Scientist: How does an antibody grip a surface that sets an acidic helix beside a loop of cysteine and glycine, where there is little side chain to hold? That is the problem at this site on a CxxH/CxxC protein from Brevibacillus.

The target: MKNEDAKERTLRIQGKDVELQAGFPVVVSCMEDVEVAIDEYVDQYETAPDTFRRADVEDETVPHVCGECGGTGEIVLLKEKGM

The starting antibody Fv: VH: QVQLVQSGAEVKKPGASVKVSCKASGYIFTTGSMHWVRQAPGQGLEWMGRIMGSDGIAKYAPRLQDRVTMTRDTSTSTVYMELSSLRSEDTAVYYCARFSENNEDYWGQGTTVTVSS VL: DVVMTQSPLSLPVTLGQPASISCKSSQSLLDEVGVSMLNWFQQRPGQSPRRLIYEASNRDSGVPDRFSGSGSGTDFTLKISRVEAEDVGVYYCMQNYDKVLTFGQGTRLEIK

Predicted complex (target, then binder):
Amino acid sequence: MKNEDAKERTLRIQGKDVELQAGFPVVVSCMEDVEVAIDEYVDQYETAPDTFRRADVEDETVPHVCGECGGTGEIVLLKEKGM
Amino acid sequence: QVQLVQSGAEVKKPGASVKVSCKASGYIFTTGSMHWVRQAPGQGLEWMGRIMGSDGIAKYAPRLQDRVTMTRDTSTSTVYMELSSLRSEDTAVYYCARFSENNEDYWGQGTTVTVSS
Amino acid sequence: DVVMTQSPLSLPVTLGQPASISCKSSQSLLDEVGVSMLNWFQQRPGQSPRRLIYEASNRDSGVPDRFSGSGSGTDFTLKISRVEAEDVGVYYCMQNYDKVLTFGQGTRLEIK
Repeated sequence: MKNEDAKERTLRIQGKDVELQAGFPVVVSCMEDVEVAIDEYVDQYETAPDTFRRADVEDETVPHVCGECGGTGEIVLLKEKGM
Repeated sequence: QVQLVQSGAEVKKPGASVKVSCKASGYIFTTGSMHWVRQAPGQGLEWMGRIMGSDGIAKYAPRLQDRVTMTRDTSTSTVYMELSSLRSEDTAVYYCARFSENNEDYWGQGTTVTVSS
Repeated sequence: DVVMTQSPLSLPVTLGQPASISCKSSQSLLDEVGVSMLNWFQQRPGQSPRRLIYEASNRDSGVPDRFSGSGSGTDFTLKISRVEAEDVGVYYCMQNYDKVLTFGQGTRLEIK
């Protein structure tokens, strides 16, 4: 039950259901670290992520902390299905 | 399992520098950040700064910014903290730590640095 | 810097009795969705620190349920429902709202 970041998933973002592409994780960053987070996403998954403000993502299971520095999470990186 | 293993104790004179290492294993070293926290005898915890594993960019506590340098070596999965112009007040245990978003944290065993006056 | 203030600084407790530690921040720690970026750490004698609580009220993995965190914004509390001998140590709050992380002064818990 560990390391299941790439599961099929739908998130509610500003009242709309956004279907996620399987195999691509949801990553959270702060504004200062977002460029690094995007570069890592591109390097690892060979695609640019879609980005949303954390405040617009209505799913409590999405982390509230920046994965780079541990501070406040502000931007959510993900890959929308069909995008 | 994640492990953080630090270099051994150091004794230094005022005005010298010290470099403490923290070797990481059990996770992808280039993800997230390594933090340094120190603790003077009988005192509380003081955050010194952090360095990102991916690109080596560091952020330092303003009080220490002029004297601390953090670097990393991805080939050995090791982070270094160097503190210059040592004073007796820098006598402390120095910890490396990783704060995981997966509801776990990891700390090194601590490195005692003694600055004899 | 965000200043974190703990009280009491020393807390003698009888085994089996509850303990309560207060932490106050100099500014709100709420993120945009109302989550408080506040952590509690425990340091047993001679050991490295260990996180107990993240986001004000969530227990870290493996932390006994006698530890609970509460509060929001600027005022936070760590409670131990029944103190055990292994709980002796120093407890720190720490904020990760800001990029510069700061700890409270610590509260030394002792068995009297």

Colleague: It needs partners for both carboxylates and bare backbone. All the structures and binding effects we discuss are computed, not measured. Numbering runs sequentially along each chain, and each variant is made from, and compared with, the incumbent, the best design so far.

Scientist: Take heavy Ser33 to Trp with heavy Ser54 to His. Ser33 hydrogen-bonds to the backbone of target Glu68, and Ser54 to target Glu40.

Colleague: The pair gives a predicted loss. The variant cannot be placed reliably on the target, so its contacts are unknown. Rings may crowd spaces that suit serine, but either mutation could be responsible.

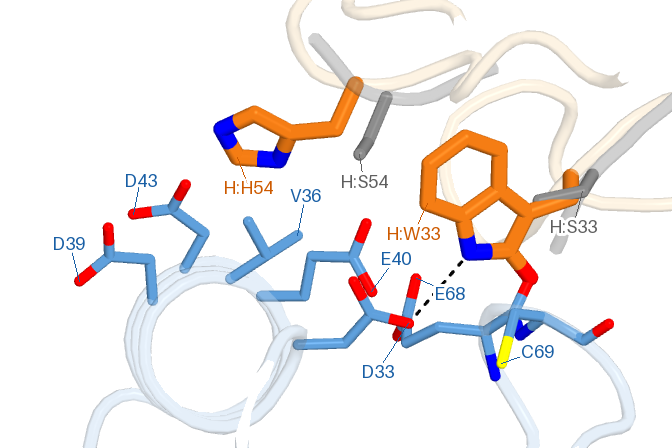
Heavy Ser33 to Trp and Ser54 to His near target Glu40 and Glu68, with old side chains gray, new ones orange and target residues blue. In every panel, a dashed line is a polar contact in that particular model; the text follows the consensus of the predictions, so the two can differ.

Scientist: What about heavy Ser33 to Phe alone, at that same backbone contact?

Colleague: It is also a predicted loss, with no dependable binding geometry. Phenylalanine lacks the hydroxyl and adds bulk, so I infer that this spot suits a small hydrogen-bonding residue.

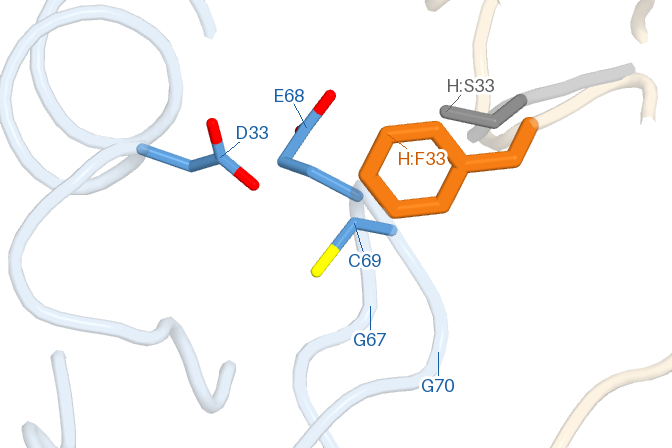
Heavy Ser33 to Phe, laid onto the earlier design's pose, near target Glu68 and Cys69.

Scientist: And heavy Met52 to Val with heavy Asp105 to Leu? Met52 rests against target Asp33, while Asp105 has no steady target contact.

Colleague: A predicted gain makes this the incumbent. Val52 lies against target Glu68, and heavy Asn103 now meets target Val65. Leu105 makes no lasting contact. Removing a negative charge may help against an acidic target, but neither mutation can take sole credit.

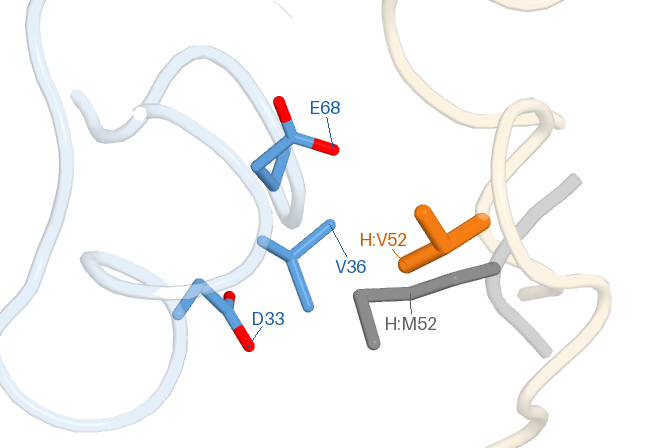
Heavy Met52 to Val near target Asp33, Val36 and Glu68.

Scientist: Consider heavy Thr30 to Tyr, light Asn96 to Thr and light Tyr97 to Leu. Thr30 grazes target Glu40, Asn96 hydrogen-bonds to the backbone of target Gly70, and Tyr97 bonds through its own backbone to target Thr72.

Colleague: The predicted loss is large, and no trustworthy complex emerges. The shorter threonine may fail to reach Gly70, though three simultaneous mutations obscure the cause.

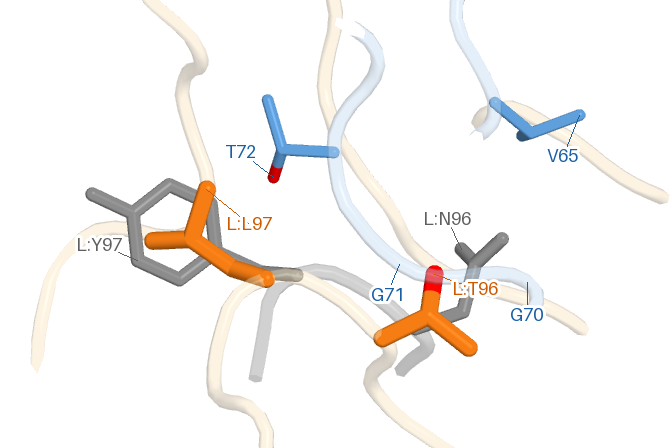
Light Asn96 to Thr and Tyr97 to Leu near target Gly70 and Thr72.

Scientist: How about heavy Thr30 to His and heavy Ser33 to Lys, at the contacts with target Glu40 and Glu68 respectively?

Colleague: They bring a large predicted loss and leave the binding mode uncertain. Every replacement of Ser33 accompanies a loss, which suggests that even a complementary charge cannot substitute for its close fit to the backbone. His30 may contribute too.

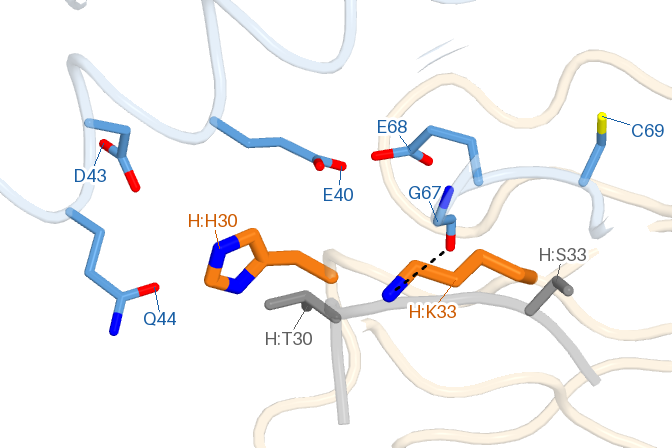
Heavy Ser33 to Lys and Thr30 to His near target Glu40, Asp43 and Glu68.

Scientist: Heavy Glu101 sits against target Gly67. What does Glu101 to Tyr do?

Colleague: The prediction is essentially unchanged, so the incumbent stays. Tyrosine only brushes target Asn3, Pro63 and Gly67, and apparently finds no pocket to reward its ring.

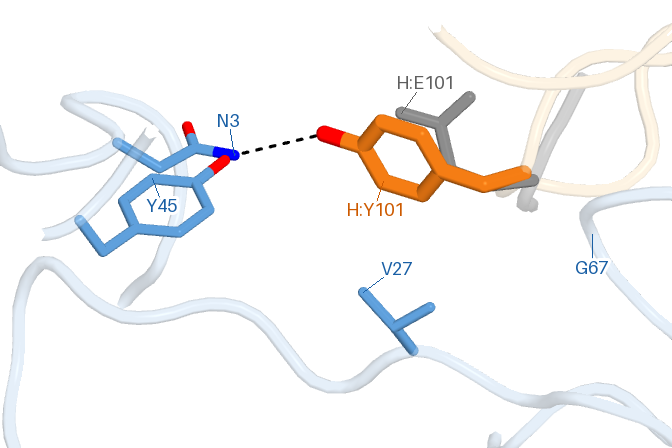
Heavy Glu101 to Tyr near target Asn3 and Gly67.

Scientist: Suppose we pair heavy Ser54 to Lys with light Met37 to Gln. Ser54 bonds to target Glu40, and Met37 touches target His64 and Val65.

Colleague: That is a predicted tie, and neither is kept. Lys54 lies along target Val36, Asp39 and Glu40 and forms a salt bridge with target Asp43. Gln37 bonds to the His64 backbone and touches target Thr72. Elsewhere, heavy Arg50 gains a salt bridge to target Asp33, while light Asp31 loses its hydrogen bond to His64. The cost of stripping water from polar groups may offset the new interactions.

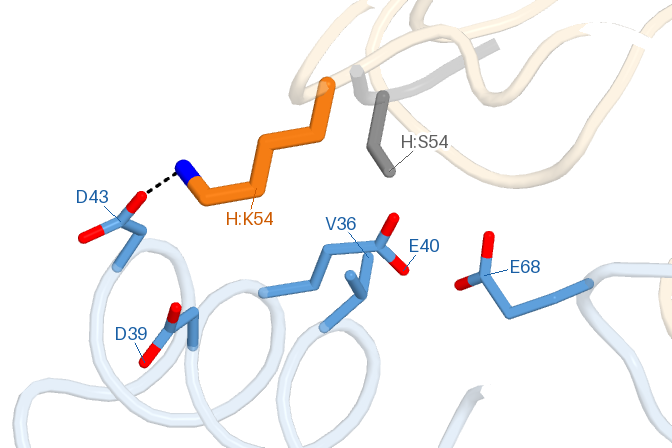
Heavy Ser54 to Lys near target Val36, Asp39, Glu40 and Asp43.

Scientist: Light Glu55 also leans on target His64. What happens with Glu55 to Arg?

Colleague: Reversing the charge produces a predicted loss. Arginine still touches His64, but light Asp31 and Met37 both lose hold of that histidine. Disturbing its surroundings probably outweighs the salt bridge gained between heavy Arg50 and target Asp33.

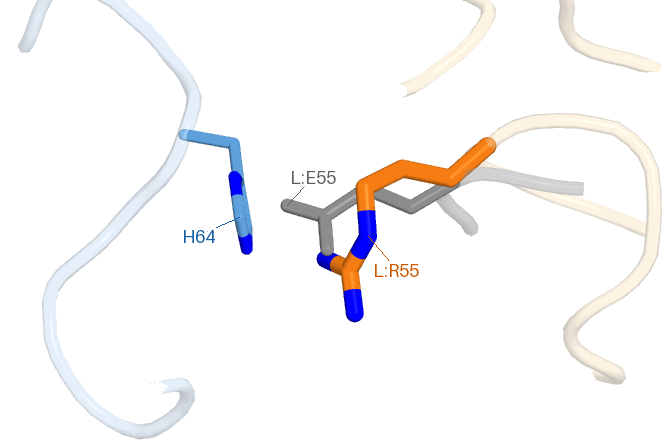
Light Glu55 to Arg beside target His64.

Scientist: And light Asn96 to Leu alone, where the amide bonds to the backbone of target Gly70?

Colleague: That single mutation causes a large predicted loss, with no reliable placement. Leucine is roughly asparagine's shape, but its side chain cannot hydrogen-bond, so the missing polar contact is the likely cause.

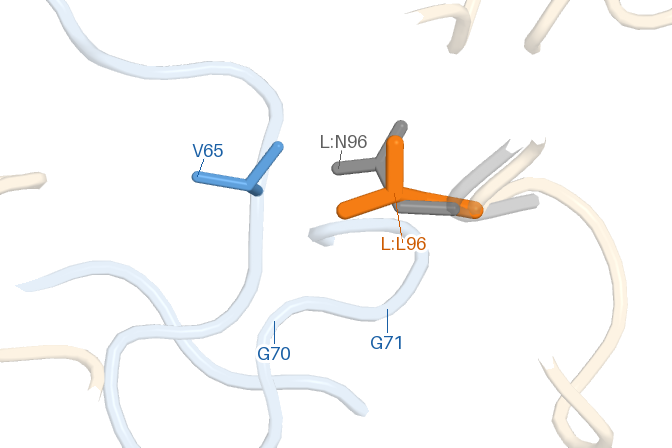
Light Asn96 to Leu near target Val65, Gly70 and Gly71.

Scientist: What about light Asn96 to His at that Gly70 contact, with heavy Ile28 to Ser? Ile28 has no steady target partner.

Colleague: Predicted binding holds about level, and the incumbent remains. Histidine preserves the Gly70 bond, although light Asp31 lets go of target His64 and light Met37 of target Val65. Position 96 seems to accept a larger residue if the hydrogen bond survives.

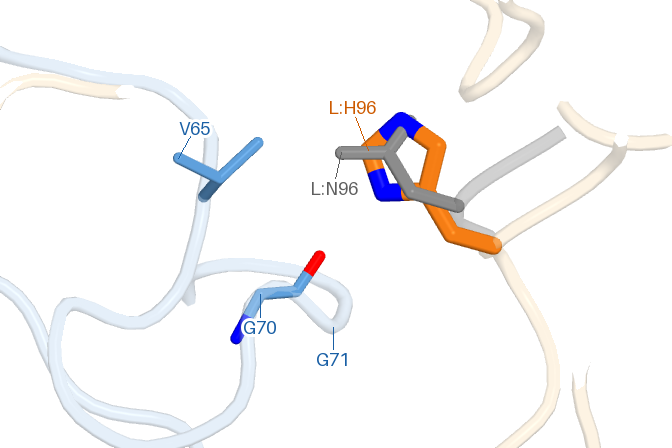
Light Asn96 to His near target Val65, Gly70 and Gly71.

Scientist: Take heavy Val52 to His, heavy Asp55 to Met and light Lys99 to Ser. On the target, Val52 touches Glu68, Asp55 touches Val36, and Lys99 touches Cys30 and Cys69.

Colleague: Together they yield a predicted gain, and all three carry forward. His52 hydrogen-bonds to target Asp33 while contacting Val36 and Glu68. Met55 covers target Val36 and Asp39, and Ser99 bonds to target Glu32. Heavy Arg50 gains salt bridges with target Glu32 and Asp33, though light Asp31 loses its bond to target His64. Plausibly, the helix benefits from more partners for its acids and a nonpolar neighbour for its valine, but the contributions cannot be separated.

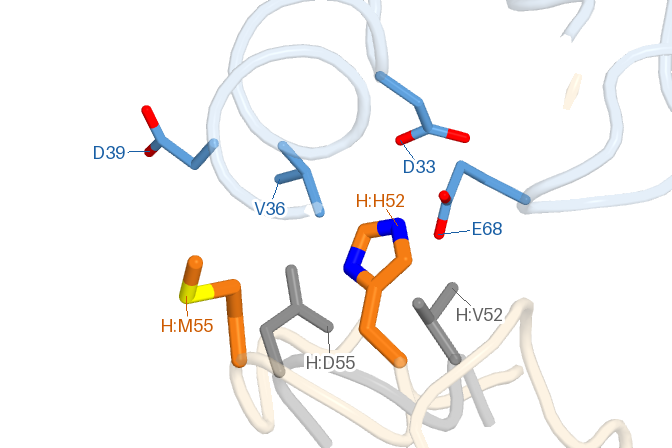
Heavy Val52 to His and Asp55 to Met near target Asp33, Val36, Asp39 and Glu68.

Scientist: How do heavy Ser54 to Leu, light Met37 to Phe and light Glu55 to Asp fare? Ser54 bonds to target Glu40, and the other two rest against target His64.

Colleague: The result is a large predicted loss. Leu54 touches Glu40 without the hydrogen bond, Asp55 only skims target His64 and Val65, and Phe37 spreads across those two plus target Gly71 and Thr72. Some contacts appear elsewhere, but light Asn96 and Tyr97 lose backbone hydrogen bonds to Thr72. The ring may displace that pairing, though any of the three could contribute.

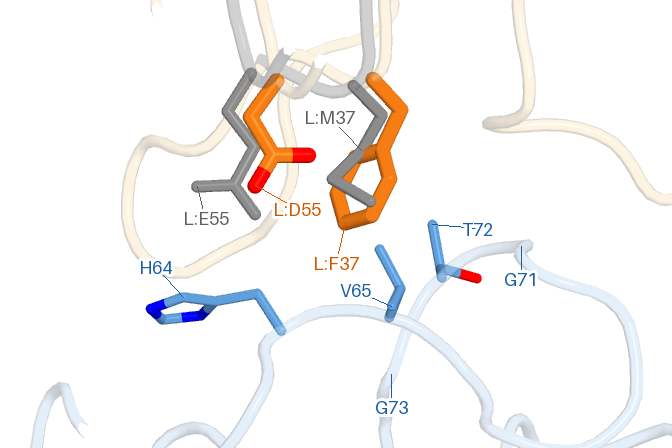
Light Met37 to Phe and Glu55 to Asp near target His64, Val65 and Thr72.

Scientist: Light Val100 makes no steady contact with the target. What about Val100 to Arg?

Colleague: It gives a predicted gain and joins the incumbent. Arginine has no lasting target contact either. Heavy Phe99 and light Ser99 now settle against target Cys69, while heavy His35 loses its packing there. Long-range attraction to the acidic surface is possible, but the contacts do not clearly explain the gain.

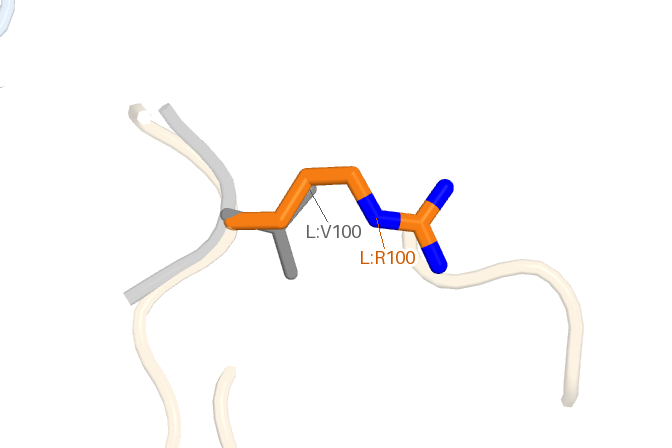
Light Val100 to Arg, with no target residue close enough to be drawn.

Scientist: And heavy Tyr27 to Gln with light Ser99 to Leu? Tyr27 lacks a steady target contact, while Ser99 bonds to target Glu32 and touches target Cys69.

Colleague: This comes out as a predicted loss. Leu99 touches both residues but forfeits the hydrogen bond, and Gln27 remains unengaged. Heavy Thr31 picks up target Glu40, while heavy Arg50 loses packing against Cys69 and heavy Lys59 against target Glu32. I suspect the leucine beside the carboxylate, although it is not isolated here.

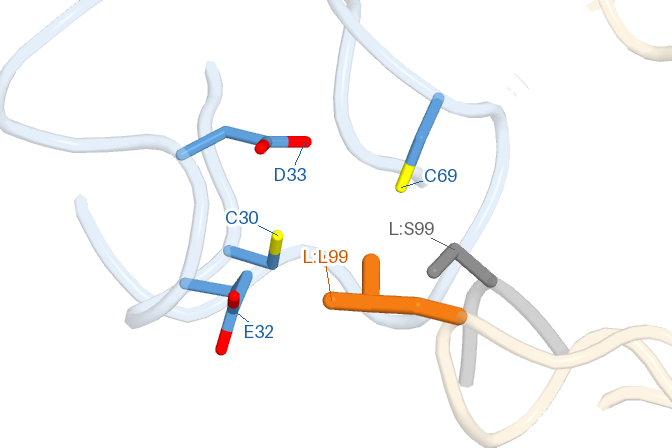
Light Ser99 to Leu near target Glu32 and Cys69.

Scientist: Consider heavy Phe99 to Asn, light Tyr97 to Trp and light Asp98 to Arg. On the target, Phe99 covers Cys69 and Gly70, Tyr97's backbone bonds to Thr72, and Asp98 grazes Gly71.

Colleague: The prediction is a loss. Trp97 keeps the backbone bonds and Arg98 the glancing contact, but Asn99 reaches only Gly70. Losing aromatic cover over Cys69 is a plausible cause, without clearing the other two.

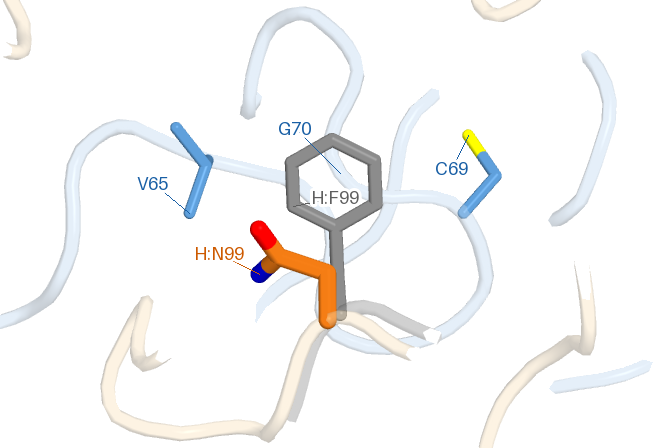
Heavy Phe99 to Asn near target Val65, Cys69 and Gly70.

Scientist: What of heavy Ile57 to Val, heavy Ser100 to Thr and heavy Glu101 to Gln? Only Glu101 has a steady contact, now with target Met1.

Colleague: There is no appreciable predicted change, so the incumbent stands. Gln101 lies against target Gly67, and the other two still lack steady partners. These positions appear to tolerate conservative mutations.

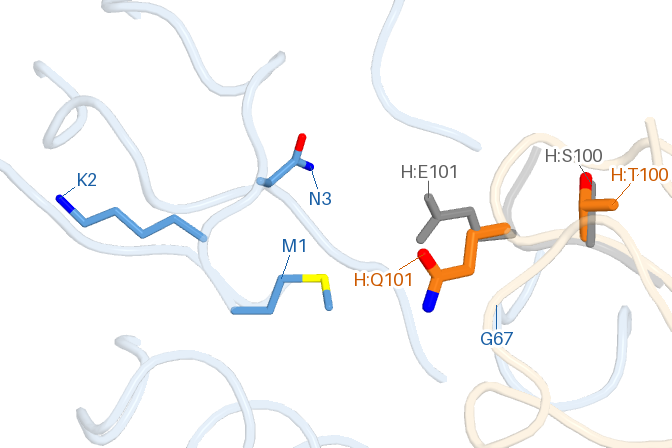
Heavy Glu101 to Gln and Ser100 to Thr near target Met1 and Gly67.

Scientist: Which design is best overall?

Colleague: The one with heavy Met52 to His, Asp55 to Met and Asp105 to Leu, plus light Lys99 to Ser and Val100 to Arg. It shows a large predicted gain over the start, with moderate confidence in its modelled interface.

Its sequence: VH: QVQLVQSGAEVKKPGASVKVSCKASGYIFTTGSMHWVRQAPGQGLEWMGRIHGSMGIAKYAPRLQDRVTMTRDTSTSTVYMELSSLRSEDTAVYYCARFSENNELYWGQGTTVTVSS VL: DVVMTQSPLSLPVTLGQPASISCKSSQSLLDEVGVSMLNWFQQRPGQSPRRLIYEASNRDSGVPDRFSGSGSGTDFTLKISRVEAEDVGVYYCMQNYDSRLTFGQGTRLEIK

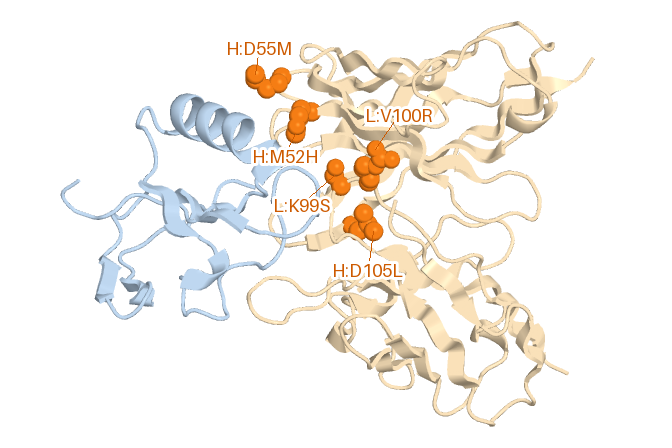
The whole final complex, with the target pale blue, the binder pale orange and side chains that differ from the start as orange spheres.

Scientist: So what does this target want from a binder?

Colleague: Along the target's loop, the predictions favor hydrogen bonds to backbone: a small serine at heavy 33 for Glu68, asparagine or histidine at light 96 for Gly70, and an undisturbed backbone at light 96 and 97 for Thr72. An aromatic ring at heavy 99 probably helps by covering target Cys69.

On the acidic helix, they favor polar partners: heavy Arg50, heavy His52 and light Ser99 around target Glu32 and Asp33, and heavy Ser54 at target Glu40, with nonpolar heavy Met55 over target Val36. That advice rests on modelled contacts and combined mutations, whereas arginine at light 100 gives a predicted gain on its own. Heavy 101 is permissive.

The predictions disfavor bulk at heavy 33, leucine at light 96 and probably light 99, and arginine at light 55. Even on this acidic target, positive charge is favored only in certain places, and extra packing seems a poor trade for hydrogen bonds to the loop.